User: How does a binder grip a surface made mostly of β-strands, where greasy side chains lie among charged and polar ones? That is the problem at this site on the delta subunit of Acidocella malonate decarboxylase. The binder is a nanobody, numbered sequentially along its chain.

Target sequence: MEQFQIRIEPARPAPGGRRLASLGVNASGNLELLVERSLPPGEAVFDIATAATGFRDLWEAVISDLCARLPVGGLHFSINDGGARPDVVGLRLMQGAALMEQPA

Starting nanobody: QVQLQESGGGLVQAGGSLRLSCAASEHADDIRSAGWFRQAPGKEREFVAAIQLFNGITYYADSVKGRFTISRDNAKRTQYLQMSSLKPEDTAVYYCAAGRFSIPREDPSDYDYWGQGTQVTVSS

Predicted starting complex, target first:
Amino acid sequence: MEQFQIRIEPARPAPGGRRLASLGVNASGNLELLVERSLPPGEAVFDIATAATGFRDLWEAVISDLCARLPVGGLHFSINDGGARPDVVGLRLMQGAALMEQPA
Amino acid sequence: QVQLQESGGGLVQAGGSLRLSCAASEHADDIRSAGWFRQAPGKEREFVAAIQLFNGITYYADSVKGRFTISRDNAKRTQYLQMSSLKPEDTAVYYCAAGRFSIPREDPSDYDYWGQGTQVTVSS
Repeated sequence: MEQFQIRIEPARPAPGGRRLASLGVNASGNLELLVERSLPPGEAVFDIATAATGFRDLWEAVISDLCARLPVGGLHFSINDGGARPDVVGLRLMQGAALMEQPA
Repeated sequence: QVQLQESGGGLVQAGGSLRLSCAASEHADDIRSAGWFRQAPGKEREFVAAIQLFNGITYYADSVKGRFTISRDNAKRTQYLQMSSLKPEDTAVYYCAAGRFSIPREDPSDYDYWGQGTQVTVSS
């Protein structure tokens, strides 16, 4: 198991008012995600615990691509990954960001 | 209501070790992180370490990195602080804390539940 943090700054503020969302499952080939609106609006933080070691650069690439396309500022993403492939990672993160766009 | 209870404090020689424990009286859905703070006489309460309940990720103040280890047994609702290579400047009352934010907060006001504190004294 490996753990690390990826910080994105600057980030455009995430719209919506929802404070907390969770989704997914920590099983082989999948991930669990908790998203919290708990940071200053110009930054986002991704805390990753993963069953797959040695893939930090891949996480950075997926997260950088996501943050270039979506406003996620103010959001903290906690990830509990069972070895998800990049397309599943991208999907789960986008789903989490979309849930947070809902009103409070 | 959730109550936190520390144990394991005491007197130890410089270079020694202690393990602190903190148990919660019951489960609370609004606890997403657990942590340890300390307060030396005449100083403000300062952050020591925290752990996210969701994924087990740990965080440390620079002054304790490499010497202290936080861990948590979620089933027992108990967090631990293993302290090694203790120095006289580690002397303080140690408080366990729990709060609603997963990302570690160094400000004590961001934590909702506190223990009563346990004294750790490191003699030279």

Expert: It has to cover the greasy patches while giving any buried polar groups hydrogen-bond partners. Here the nanobody's CDR2 loop lies against the strands, while CDR3 meets both strands and an adjoining loop. All structures and outcomes here are computational predictions, untested by experiment. Each variant is compared with the parent, the best design so far.

User: Is binding gained or reduced with N55L, R100G and F101G together?

Expert: Reduced, and sharply, in the prediction. In the parent, Asn55 in CDR2 rests against target Ala49 and Asn80. In CDR3, Arg100 grazes target Glu36 and Phe101 leans on target Ser38. The variant has no reliable bound arrangement. Two adjacent glycines may loosen CDR3, but the three effects can't be separated.

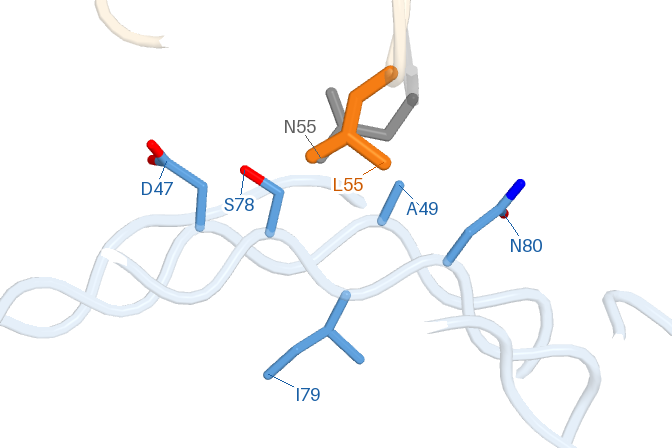
N55L near target Ala49 and Asn80, with the old side chain gray, the new one orange and target residues blue. Only one of the repeated predictions is pictured each time, with dashes for its possible hydrogen bonds; some don't hold up in repeat predictions, and the text doesn't count them.

User: Does the F54L variant weaken or strengthen the association with the target?

Expert: It is predicted to weaken it greatly. The binder's Phe54, in CDR2, lies across target Glu32, Leu33, Leu34, Ser78, Ile79 and Asn80, and its backbone hydrogen-bonds to Asn80. With leucine, no convincing complex forms. Leucine is also hydrophobic, so the patch probably needs the broad, flat ring as well.

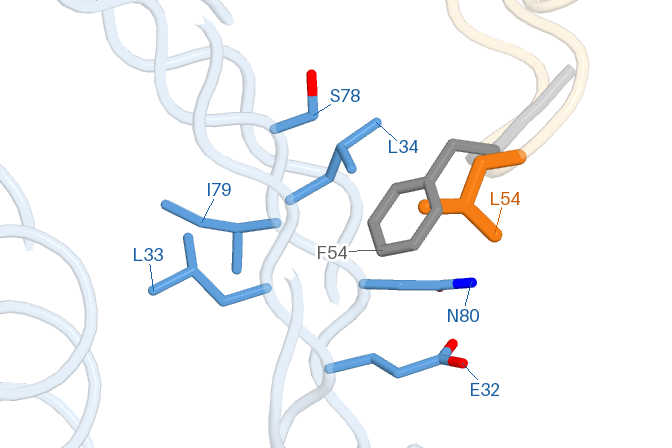
F54L overlaid on the parent's pose, near target Glu32, Leu34 and Ser78.

User: What's the effect of R100N on binding?

Expert: Negative, and strongly so as modelled. The binder's Arg100 only brushes target Glu36, yet with asparagine the docking becomes uncertain. The contacts don't explain this. Arginine might support the shape of CDR3 or contribute a useful positive charge.

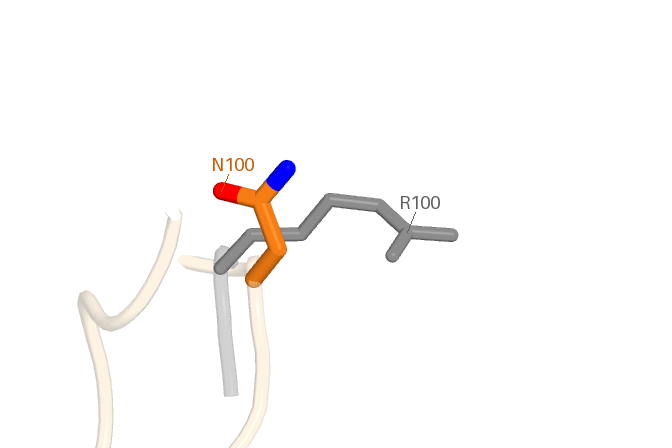
R100N, with no target residue close enough to be drawn.

User: Is binding lost with Q52Y?

Expert: Yes, predicted binding declines steeply. Gln52 in CDR2 sits against target Asp47 and hydrogen-bonds to both it and target Ser78. The tyrosine variant finds no dependable fit. Tyrosine can hydrogen-bond too, but its rigid ring may be too bulky for this space.

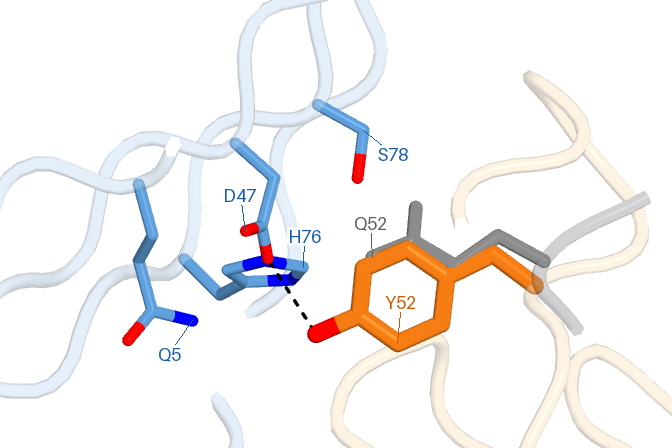
Q52Y near target Asp47, His76 and Ser78.

User: Could Y59I weaken the interaction with the target?

Expert: Yes, it likely weakens it a great deal. The binder's Tyr59, at the end of CDR2, hydrogen-bonds to target Asp47. Isoleucine is shorter and has no hydroxyl to offer the carboxylate, which may be why the variant can't be placed with confidence.

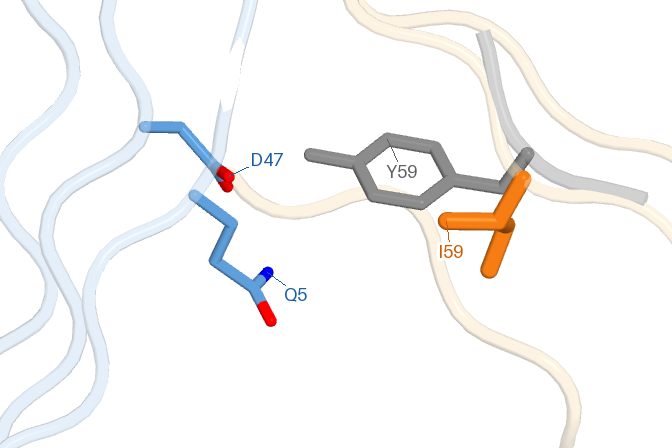
Y59I overlaid on the parent's pose, near target Gln5 and Asp47.

User: Is the variant with S102M and I103V better, worse or the same as the parent?

Expert: Much worse, by prediction. In CDR3, Ser102 hydrogen-bonds to target Glu36 through both backbone and side chain, while Ile103 nestles against target Leu39, Val45 and His76. Methionine removes the hydroxyl and valine shortens the hydrophobic reach. Either could account for the lack of a settled complex.

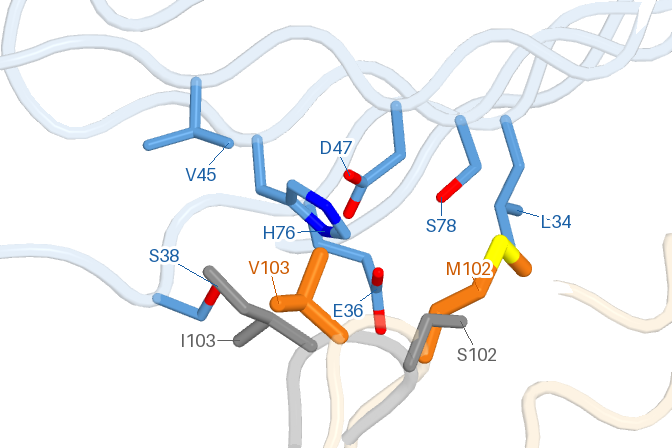
S102M and I103V overlaid on the parent's pose, near target Glu36, Val45 and His76.

User: Is binding gained or reduced with A28S and F101L?

Expert: Gained, in the prediction, so this variant becomes the parent. The binder's residue 28, in CDR1, has no lasting contact with the target as either alanine or serine. Where Phe101 leans on target Ser38, the binder's new Leu101 only skims Glu36 and Ser38. The ring is evidently dispensable, but the contacts don't explain the gain or show which substitution supplies it.

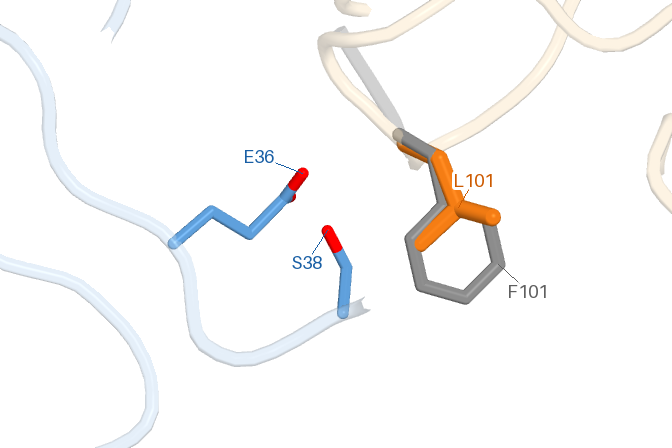
F101L near target Glu36 and Ser38.

User: Do F54H and N55V together weaken or strengthen the association?

Expert: They are expected to weaken it severely. The parent's Phe54 covers the patch around target Leu33 and Leu34, while its Asn55 lightly meets target Asp47, Ala49 and Ser78 through Asn80. The variant has no trustworthy docking. Histidine is a smaller, more polar ring, and valine lacks asparagine's amide. This fits the need for phenylalanine suggested by F54L, though valine may share the blame.

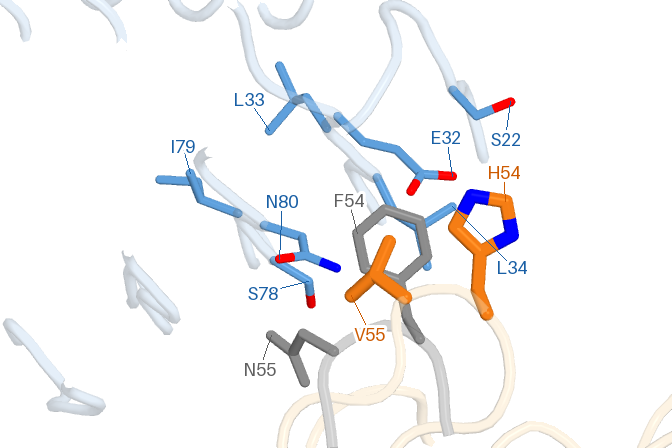
F54H and N55V near target Leu33, Leu34 and Asn80.

User: What's the effect of I57V with I103Y?

Expert: Positive, by a large predicted margin, and both carry forward. The binder's Tyr103 keeps isoleucine's contacts with target Leu39, Val45 and His76 and adds a hydrogen bond to target Arg7. In CDR2, Val57 stays against target Gln3 and Asp47 but gives up Ile48 and Ala49. Nearby, the binder's Asn55 gains a hydrogen bond to the backbone of target Asp47, and Phe54 slips off target Ile79.

Tyrosine plausibly suits a greasy patch with a polar rim, and valine may let CDR2 settle differently. Neither is tested alone, so the credit stays with the pair.

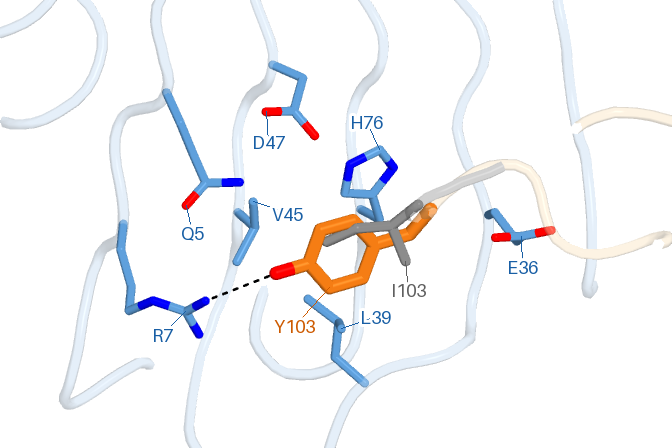
I103Y near target Arg7, Leu39, Val45 and His76.

User: Is binding lost with N55L, Y103R and R105N?

Expert: Yes, modelled binding falls heavily, and no clear complex emerges. In this parent, Asn55 hydrogen-bonds to the backbone of target Asp47 and Ile79, which leucine's side chain cannot do. The binder's Arg103 would replace a hydrogen bond to target Arg7 with a like charge. In CDR3, shortening Arg105 to asparagine also risks its hydrogen bond to the backbone of target Ser38. Any of these could contribute.

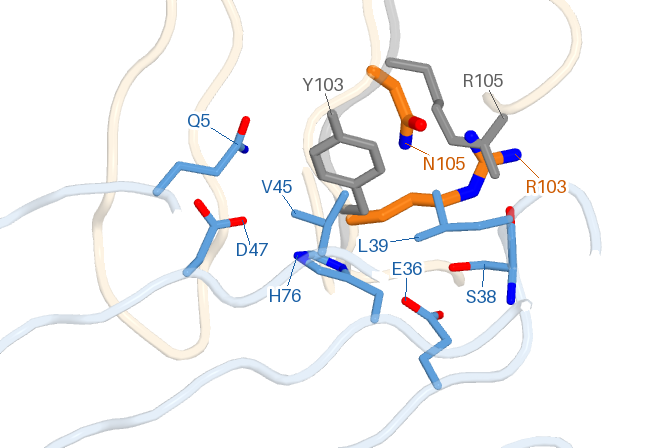
Y103R and R105N near target Ser38, Leu39 and His76.

User: Could N55K, G56L and Y59E weaken the interaction?

Expert: Yes, they likely weaken it drastically, leaving the binder's position unresolved. Lysine removes the amide of the binder's Asn55. Leucine adds bulk where Gly56 just reaches target Gln3, and may strain the CDR2 turn. Glutamate replaces Tyr59's hydrogen bond to target Asp47 with a potentially repulsive negative charge. Their separate costs are unknown.

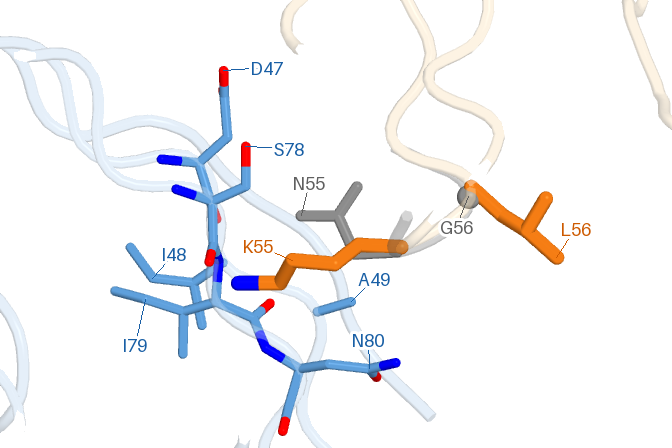
N55K and G56L overlaid on the parent's pose, near target Asp47, Ala49 and Asn80.

User: Is the variant with L101Y, S102D and Y103H better, worse or the same?

Expert: Far worse in the prediction, although it still docks. The parent's Leu101 rests on target Glu36, whereas Tyr101 only grazes Arg19, Glu36 and Ser38. The binder's Asp102 keeps the backbone hydrogen bond to Glu36 and touches target Leu34, but swaps serine's side-chain bond for a negative charge beside Glu36.

The binder's His103 hydrogen-bonds to target His76 but loses Arg7, Leu39 and Val45, and its Gln52 lets go of target Asp47. Repulsion and poorer hydrophobic coverage are both plausible causes.

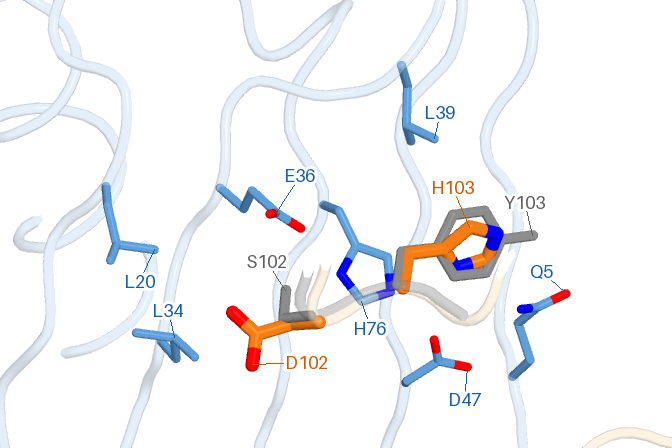
S102D and Y103H near target Glu36, Leu39 and His76.

User: Is binding gained or reduced with Q52R, V57G and Y103I?

Expert: Greatly reduced, as computed, with no credible bound arrangement. Arginine at binder position 52 might seem a natural partner for target Asp47, but like tyrosine it may be too large. Glycine removes the side chain that Val57 sets against target Gln3 and Asp47. Isoleucine at 103, accepted in earlier parents, can't hydrogen-bond to target Arg7. No single cause is isolated.

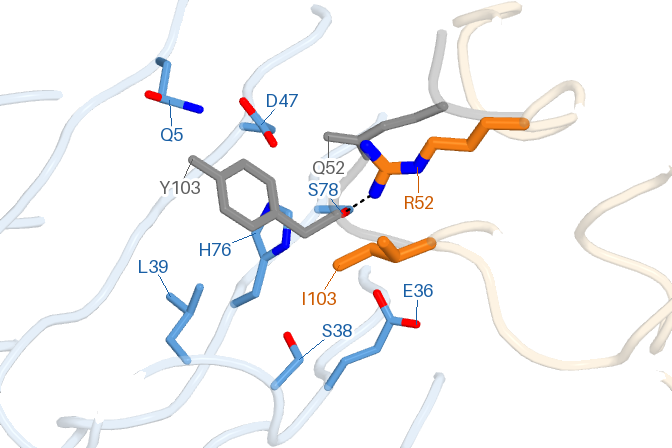
Q52R and Y103I near target Leu39, Asp47, His76 and Ser78.

User: Do V57I, L101S and Y103L weaken or strengthen the association?

Expert: They weaken it substantially in the prediction, despite some added contacts. The binder's Ile57 regains target Ile48 and Ala49, and Phe54 regains Ile79. Its Ser101 hydrogen-bonds to target Glu36, and Ser102 to His76.

However, the binder's Leu103 keeps only target Leu39 and His76, losing Val45 and Arg7. Its Asn55 loses the backbone bonds to target Asp47 and Ile79, and its Thr58 loses a bond to target Gln3. The lost interactions appear to matter more than the new ones.

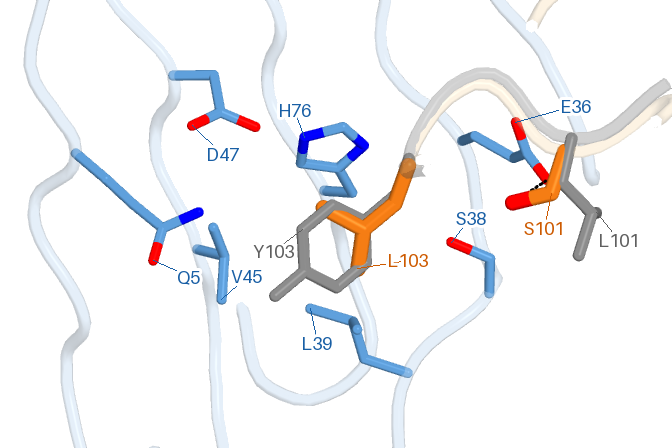
L101S and Y103L near target Glu36, Leu39, Val45 and His76.

User: What's the effect of Q52I?

Expert: Positive, as predicted, making this the new parent. The binder's Ile52 still sits against target Asp47 but gives up glutamine's hydrogen bonds to Asp47 and Ser78, while its Tyr59 gains contact with target Gln5. Those bonds are therefore dispensable here, perhaps because they do little to repay the cost of shedding water. Taken with the tyrosine and arginine variants, this suggests that a compact fit matters more than polarity.

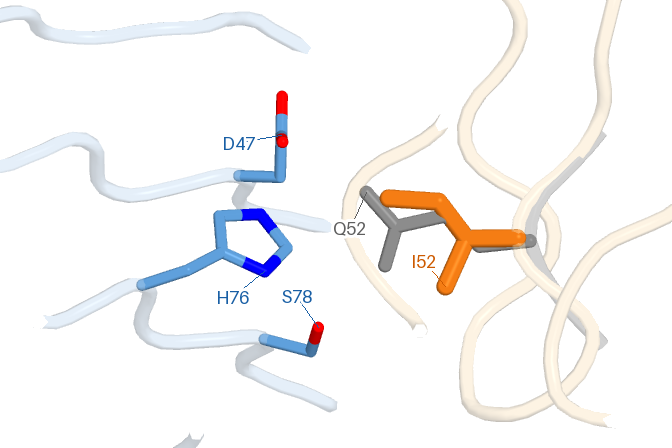
Q52I near target Asp47, His76 and Ser78.

User: Is binding lost with L53I, P104I and E106R?

Expert: No, it's predicted to be gained, and all three are kept. None of these binder positions, 53 in CDR2 or 104 and 106 in CDR3, holds a steady target contact before or after. The binder's Leu101 shifts from target Glu36 to Ser38, and its Tyr103 loses a backbone hydrogen bond to Glu36. These changes don't explain the gain, which might come from loop shape or overall charge.

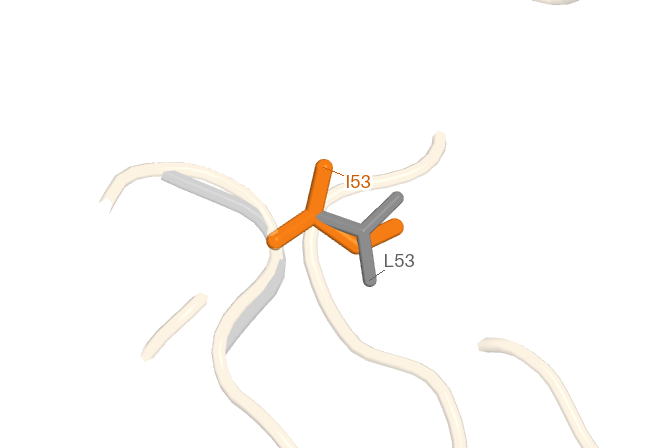
L53I, with no target residue close enough to be drawn.

User: Which design is best overall, and what does this target want from a binder?

Expert: That last variant is best. It carries A28S, Q52I, L53I, I57V, F101L, I103Y, P104I and E106R, has a confidently modelled interface, and is predicted to bind far better than the start.

Final nanobody: QVQLQESGGGLVQAGGSLRLSCAASEHSDDIRSAGWFRQAPGKEREFVAAIIIFNGVTYYADSVKGRFTISRDNAKRTQYLQMSSLKPEDTAVYYCAAGRLSYIRRDPSDYDYWGQGTQVTVSS

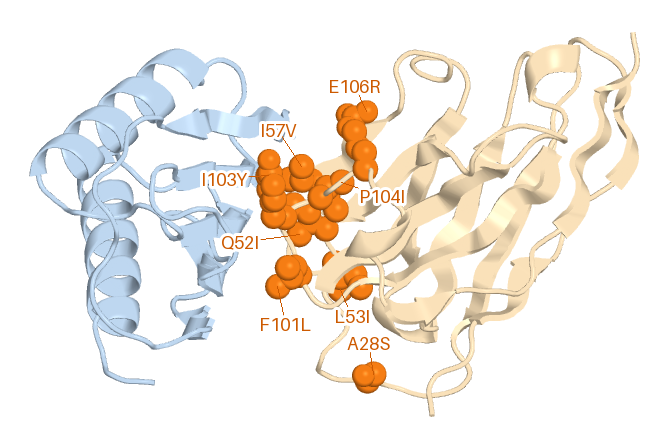
The whole final complex, with the target pale blue, the binder pale orange and side chains that differ from the start as orange spheres.

In CDR2, the predictions favor Phe54's broad ring over target Leu33 and Leu34, compact Ile52 against target Asp47, and Tyr59's hydroxyl bonding to that same aspartate. The best design also uses Asn55's amide to bond to the target backbone, with Val57 and Thr58 meeting target Gln3.

In CDR3, they favor a small hydrogen-bond donor, Ser102, at target Glu36, and Tyr103 covering target Leu39, Val45 and His76 while reaching Arg7. Leu101 and Arg105 engage target Ser38. Apart from position 101's partner changing little, the support for these CDR3 choices is indirect, since they are only ever varied in combination. Arg100 is worth keeping despite its slight contact.

The predictions argue against bulky residues at binder position 52, a smaller side chain at 54 and loss of the tyrosine at 59. More tentatively, they disfavor acidic side chains facing target Glu36 or Asp47, and a positive charge near target Arg7.